Side-chain swaps in a nanobody against DNA polymerase III subunit chi

The target is DNA polymerase III subunit chi from an unclassified Gilvimarinus.

Target sequence: MTRIDFYVLQSNDTQTRFEFACRLLDKAVKGDHQSVVALNSSQDQSTLEHTLLHFRPETYLPFRSHSDKDSAEPIILDTSGQGPYHDILICLKDELPENFSQYQRVIEIVTQDAHTLKSTRAHWAFFKDRGYPVHHHTV

Starting nanobody, numbered sequentially rather than by an antibody scheme: QVQLVETGGGLVQPGGSLRLSCTASGFTLSNYLMTWYRQAPGKQRELVAVIETGDGSTNYTDSVRGRFTISRDNTKNMVYLQMNSLKPEDTAVYYCNVFGDDSWGQGTQVTVSS

Folding the sequences together gives this model.
Amino acid sequence: MTRIDFYVLQSNDTQTRFEFACRLLDKAVKGDHQSVVALNSSQDQSTLEHTLLHFRPETYLPFRSHSDKDSAEPIILDTSGQGPYHDILICLKDELPENFSQYQRVIEIVTQDAHTLKSTRAHWAFFKDRGYPVHHHTV
Amino acid sequence: QVQLVETGGGLVQPGGSLRLSCTASGFTLSNYLMTWYRQAPGKQRELVAVIETGDGSTNYTDSVRGRFTISRDNTKNMVYLQMNSLKPEDTAVYYCNVFGDDSWGQGTQVTVSS
Repeated sequence: MTRIDFYVLQSNDTQTRFEFACRLLDKAVKGDHQSVVALNSSQDQSTLEHTLLHFRPETYLPFRSHSDKDSAEPIILDTSGQGPYHDILICLKDELPENFSQYQRVIEIVTQDAHTLKSTRAHWAFFKDRGYPVHHHTV
Repeated sequence: QVQLVETGGGLVQPGGSLRLSCTASGFTLSNYLMTWYRQAPGKQRELVAVIETGDGSTNYTDSVRGRFTISRDNTKNMVYLQMNSLKPEDTAVYYCNVFGDDSWGQGTQVTVSS
């Protein structure tokens, strides 16, 4: 059954949410996991791409957009809500992807801004109501 | 309709202890992520501790880990924060909230001063 992890950050800056996602992706790549990052918009995808490229200048994190095909990169950035793979979904999307249950792990990253708190609370309630194993972490 | 009321704050010397209480009304404490926050003068509100009321699991920010204990009593509709080994840096207004809710109570003032 899909495991759900909520990482609750102190920051109310949404850029910190992207930076934390990069740290999780770095760990996932080092553990030979395939990850999908679900995003609200092409603007958010561009912001995360920029964050990934500048995350650690000496470290290469291979990623591609889901709209690009014929490449099996360990990190897929997806705005469609219909991402591939089965290991890890990092949900940075207000609407929970309908295919979330195909993943071994769903990760939610919570910053203290009102919008993110509200959307991630809605996801928390959904997962709890459906009986998923939900774990919470403070960072 | 949901109301959370914080009590138990006060003035205490460094090294002292206080127990804060959060009384919930308008809903039953079950299957919620309940939080304590604090806000010192001139600072942003910061997360202190969380508890999942269904399974009792807890987490703490690093600055309070080992000193503070969050707990609940679902039969009394209460959440608590036991604060031990208090430091001047813990001086703040403390707030209890449901994870993700954007409405706040009055809070309870904790002052740690020699």

Every structure and effect described here comes from a computed model of the interface, not from measurement.

The first mutant, N31D in the binder's CDR1, is predicted to weaken binding greatly. N31 rests against target K128, whereas with aspartate the nanobody cannot be placed reliably. An acid beside a lysine might seem a natural match, so the contacts do not explain the loss. The starting design remains the running best.

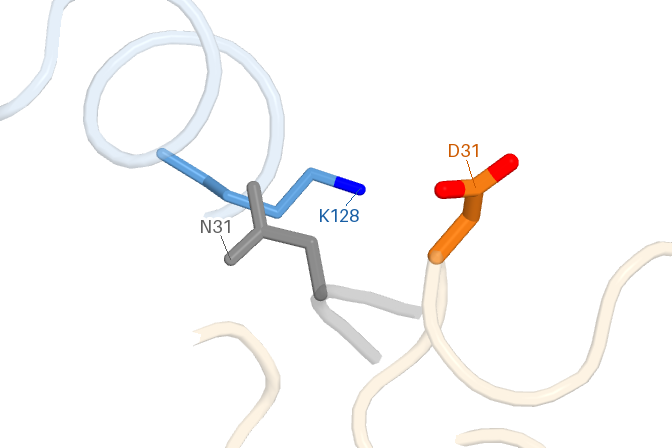
Binder swap N31D beside target K128, with the old side chain in gray, the new one in orange and target residues in blue. The close-ups each come from a single predicted structure, whose polar contacts are dashed; the description keeps to bonds found in a majority of the models.

G100H, in CDR3, is also predicted to weaken binding sharply. The glycine only grazes target L117, K118 and R121, and the histidine mutant has no dependable bound structure. There may be too little room for a ring against this helix, or the loop may need glycine's backbone freedom. The swap is dropped.

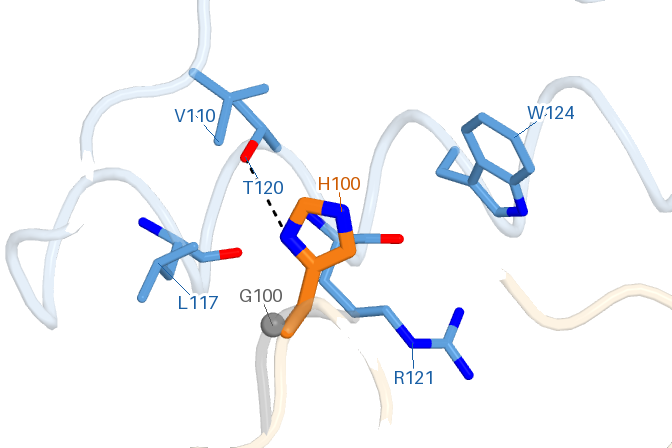
Binder swap G100H with target V110, L117, T120, R121 and W124.

Together, V50I in CDR2 and F99L in CDR3 are predicted to strengthen binding. V50 scarcely reaches target H136 and T138, while isoleucine, one carbon larger, packs against both and against target V8. F99 lies against target V110, T120, R121 and W124, with a backbone hydrogen bond to R121; leucine trades these for target V8 and L117. Better filling of the surface around V8 may account for the gain, though neither swap can be credited alone. Both enter the running best.

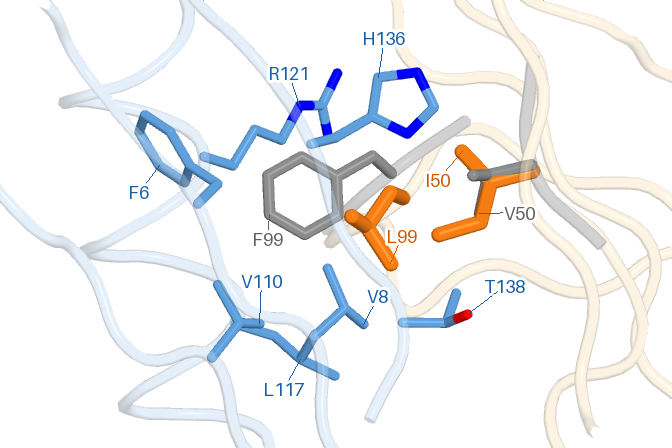
Binder swaps V50I and F99L with target F6, V8, V110, L117, R121, H136 and T138.

The CDR3 pair L99I and G100M is predicted to weaken binding severely. Leucine's packing on target V8 and L117 and glycine's light touch on the helix give way to an uncertain placement. Replacing glycine could be enough, given G100H, but isoleucine's branch next to the backbone may also fit poorly. Neither swap is kept.

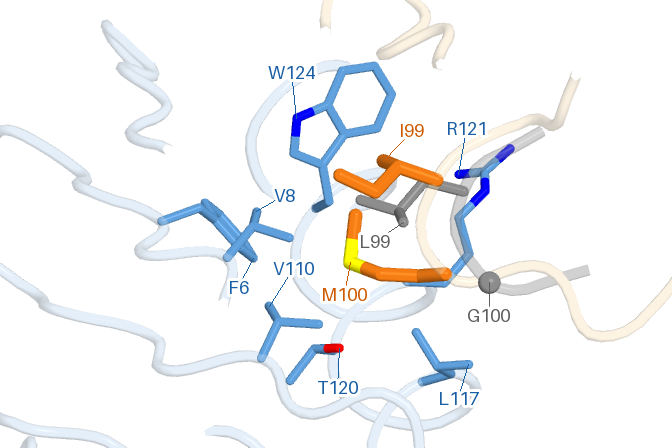
Binder swaps L99I and G100M with target F6, V8, V110, L117, T120, R121 and W124.

L99A alone is predicted to weaken binding by a wide margin. Leucine spans target V8 and L117, and with alanine no trustworthy complex emerges. A methyl group is probably too short to cover this hydrophobic patch, so the running best keeps L99.

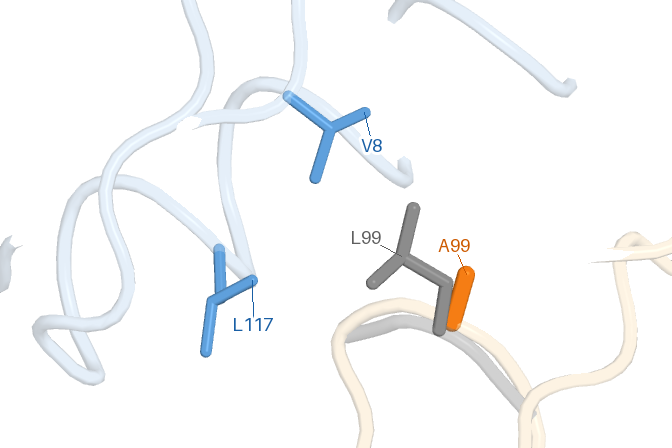
Binder swap L99A, overlaid on the earlier design's pose, with target V8 and L117.

Combining N31Y and Y32N in CDR1 is predicted to leave binding about the same. Tyrosine at 31 brushes target W124 and K128 just as asparagine does, while position 32 gives up its faint contact with target R121 and W124. Both positions appear peripheral in this design, and the pair is not carried forward.

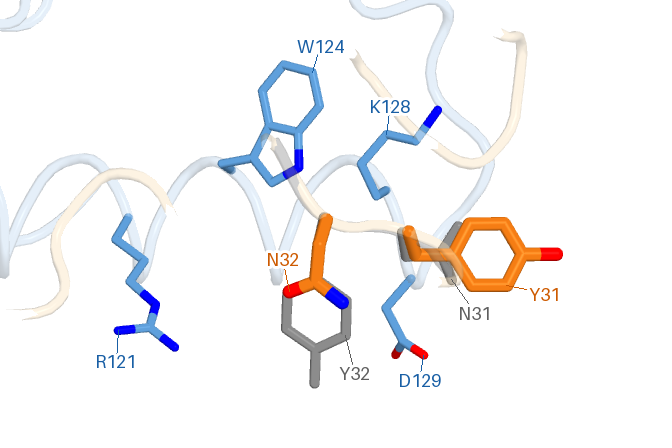
Binder swaps N31Y and Y32N with target R121, W124, K128 and D129.

With N31G, predicted binding is again essentially unchanged. Glycine keeps a glancing contact with target W124 and loses the one with K128. Since the side chain is dispensable here, the N31D result may reflect something particular to aspartate, although that swap is made in a different background. N31 stays.

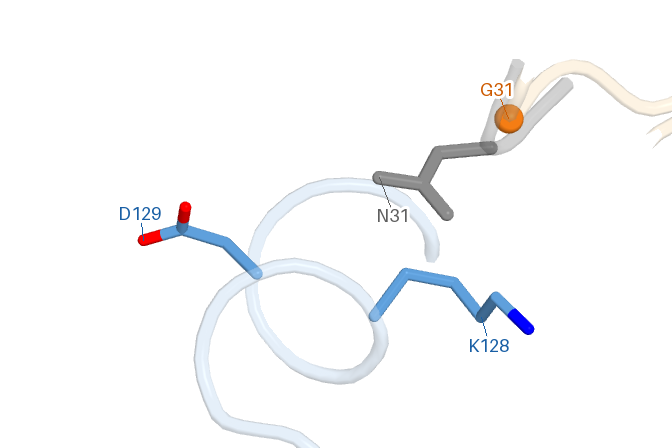
Binder swap N31G with target K128 and D129.

The mutant carrying I50L and L99M shows little change in predicted binding. L50 still packs against target V8 and T138 but no longer H136, and M99 holds target V8 while exchanging L117 for V110. This region seems to accept other hydrophobic side chains of similar size, at least in this combination. The running best retains I50 and L99.

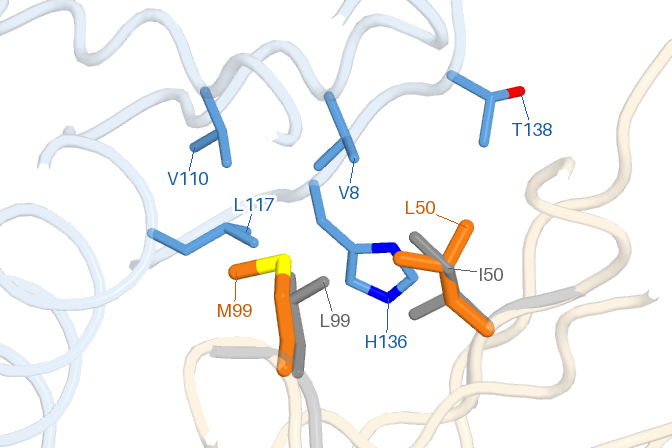
Binder swaps I50L and L99M with target V8, V110, L117, H136 and T138.

E52D, in CDR2, is predicted to strengthen binding. Both acids lie against target W124 and form a salt bridge with target K128, so the contacts alone do not account for the gain. Aspartate is one methylene shorter and may hold the same charge in place with less flexibility to lose on binding. D52 joins the running best.

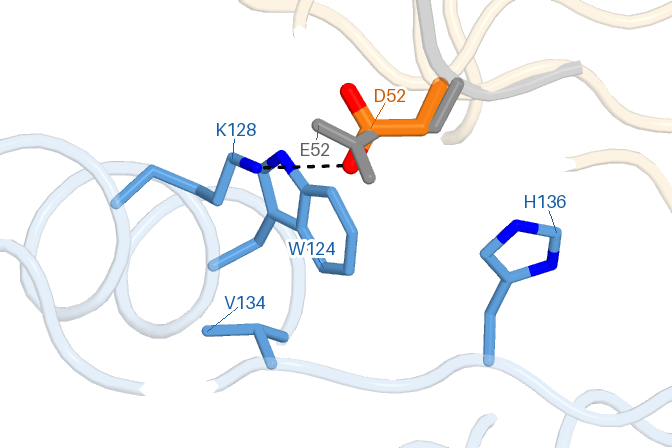
Binder swap E52D with target W124, K128, V134 and H136.

D101E, in CDR3, makes no appreciable difference to predicted binding. Either side chain forms a salt bridge with target R121, whose long, flexible arm can plausibly adjust to both lengths. The running best keeps D101.

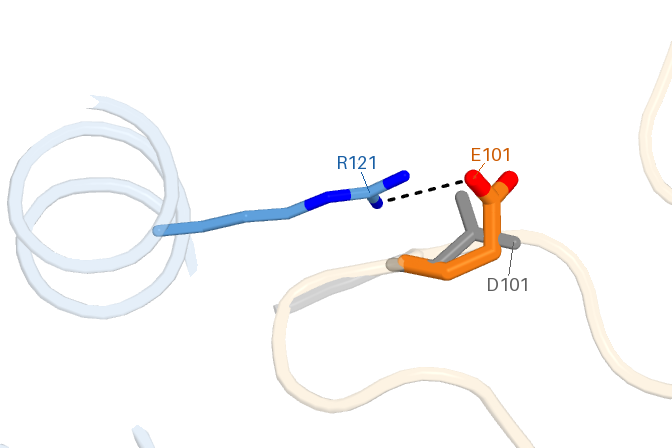
Binder swap D101E with target R121.

Pairing D52N with L99Y is predicted to weaken binding. Neutral N52 loses the salt bridge to target K128 and the packing on W124, and only skims target V134 and H136. L99, which in the running best now packs against just V8, becomes a tyrosine that meets target V110, T120, R121 and W124, with a hydrogen bond to T120 and a backbone one to R121. Binder T61 also gains a hydrogen bond to target Q10. The lost charge pair may outweigh these additions, but the two swaps are not separated, and both are discarded.

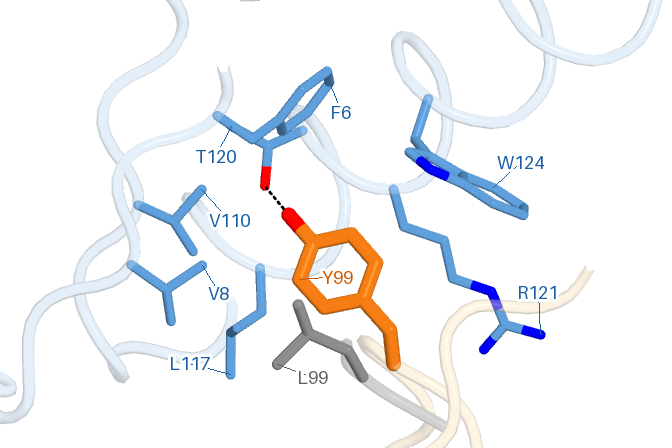
Binder swap L99Y with target F6, V8, V110, L117, T120, R121 and W124.

N59Y, in CDR2, is predicted to weaken binding greatly. N59 hydrogen bonds to both the backbone and the side chain of target H136 and packs against H136 and T138. With tyrosine the nanobody sits differently, and the ring makes only a passing contact with target V139. A compact amide that can donate and accept hydrogen bonds probably suits this strand in a way a bulky phenol cannot. N59 is retained.

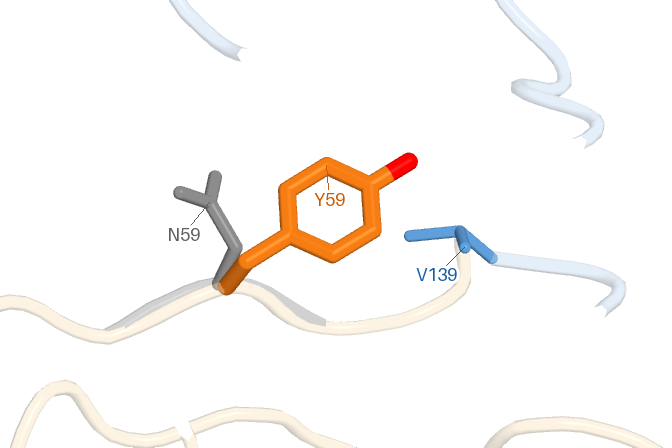
Binder swap N59Y with target V139, the earlier binder overlaid on the mutant's pose.

L33F, in CDR1, is predicted to strengthen binding greatly. Leucine contacts target W124 and H136; phenylalanine keeps both and extends to target K128 and V134. Nearby binder residues engage as well: N31 gains a hydrogen bond to target K128, and Y32 and V98 settle against target W124. The broad, flat ring seems to fill the space between the target's helix and strand, helping the surrounding loops to seat. This mutant becomes the running best.

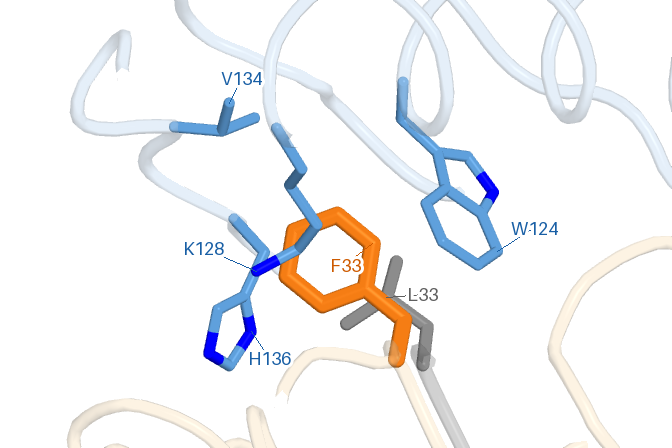
Binder swap L33F with target W124, K128, V134 and H136.

Making S57T and N59Y together in CDR2 is predicted to weaken binding sharply. The hydrogen bonds from both positions to target H136 disappear, and the nanobody adopts another pose, in which T57 packs against and hydrogen bonds to target R23 while Y59 hardly reaches it. N59Y is damaging by itself and is the likely cause, leaving the effect of threonine unknown. Neither swap is adopted.

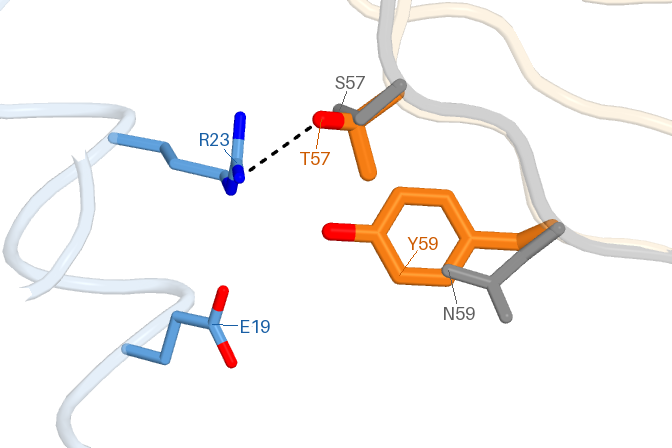
Binder swaps S57T and N59Y with target E19 and R23, the earlier binder overlaid on the mutant's pose.

The CDR2 swap I50R is predicted to weaken binding severely. Isoleucine nestles against target V8, H136 and T138, while the arginine mutant finds no convincing position on the target. Valine, isoleucine and leucine are all accommodated here, which suggests a largely nonpolar site ill suited to a long, charged side chain. I50 stays.

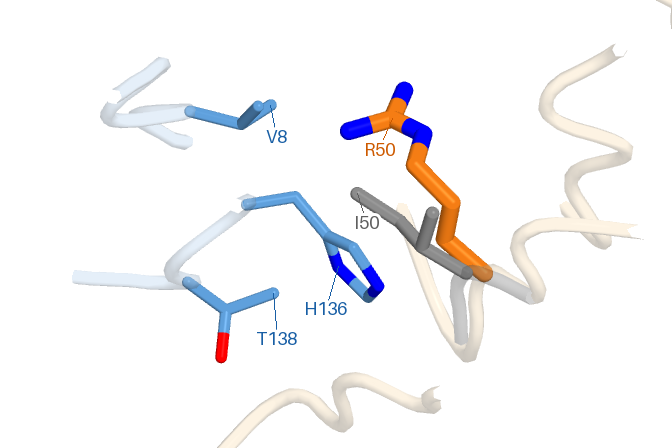
Binder swap I50R, overlaid on the earlier design's pose, with target V8, H136 and T138.

S57A leaves predicted binding about where it is. Alanine loses the serine hydroxyl's hydrogen bond to target H136 but preserves the backbone hydrogen bond to the same residue. The hydroxyl therefore appears to add little, and the running best is unchanged.

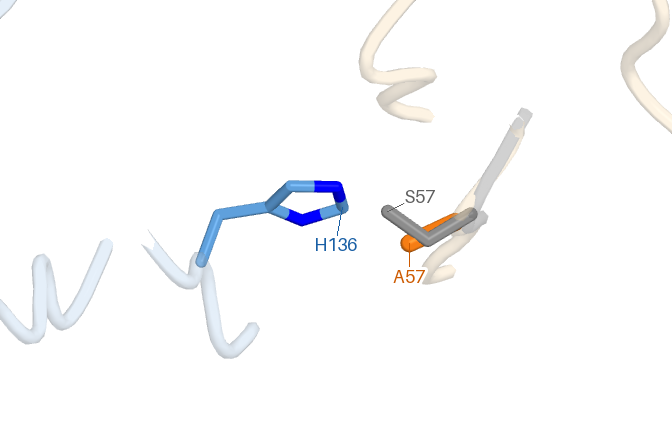
Binder swap S57A with target H136.

G100S, in CDR3, is predicted to weaken binding by a large amount. Of glycine's light contacts with target L117, K118 and R121, serine retains only the last. Binder L99 and D101 gain backbone hydrogen bonds to target R121, and L99 packs against it, but binder Y32 leaves target W124 and F33 leaves target K128 and V134. Even a small side chain here seems to shift CDR3 at the expense of CDR1's packing. Glycine is kept.

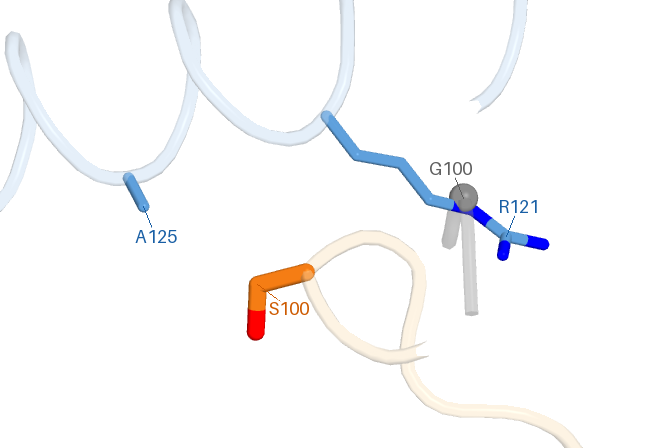
Binder swap G100S with target R121 and A125, the earlier binder overlaid on the mutant's pose.

The best design overall carries L33F, V50I, E52D and F99L. It is predicted to bind far more strongly than the starting nanobody, and its interface is modelled with confidence.

Final sequence: QVQLVETGGGLVQPGGSLRLSCTASGFTLSNYFMTWYRQAPGKQRELVAIIDTGDGSTNYTDSVRGRFTISRDNTKNMVYLQMNSLKPEDTAVYYCNVLGDDSWGQGTQVTVSS

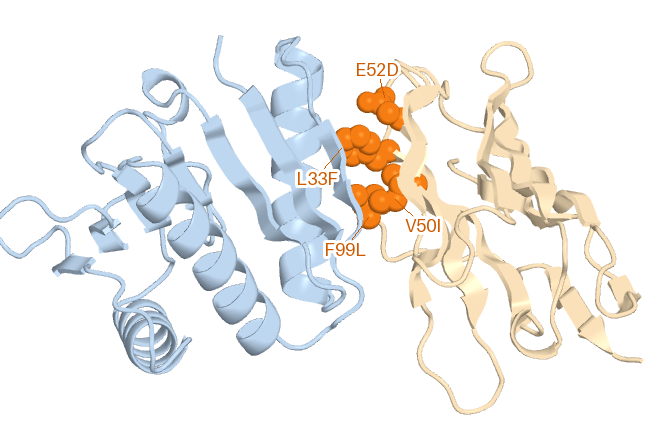
The whole final complex, with the target in pale blue, the binder in pale orange and the side chains that differ from the start as orange spheres.

The predictions favor a binder that covers both the target helix bearing R121, W124 and K128 and the strands bearing V8, H136 and T138. Binder position 33 does better with phenylalanine than leucine, reaching from helix to strand while binder Y32, V98 and L99 gather around target W124. Positions 50 and 99 suit medium-sized hydrophobic side chains against target V8: isoleucine and leucine, or about equally leucine and methionine. Acids meet the helix's positive charges, with aspartate preferred at 52 for target K128 and either acid serving at 101 for target R121.

The models also favor keeping asparagine at 59 for its hydrogen bonds to target H136, and glycine at 100. Position 57 keeps its backbone bond to H136 as either serine or alanine. In the binder's framework, Y37 contacts target Q112, L47 and T61 contact target Q10, and Y60 contacts target T138, though no swap tests their importance.

The swaps the predictions argue against are aspartate at 31, arginine at 50, tyrosine at 59, alanine at 99 and a side chain at 100, even one as small as serine's. D52N with L99Y is also disfavored as a pair. That mutant and G100S both gain hydrogen bonds and are still predicted to weaken binding, so a new contact on this target should be weighed against the packing and charge pairing it displaces.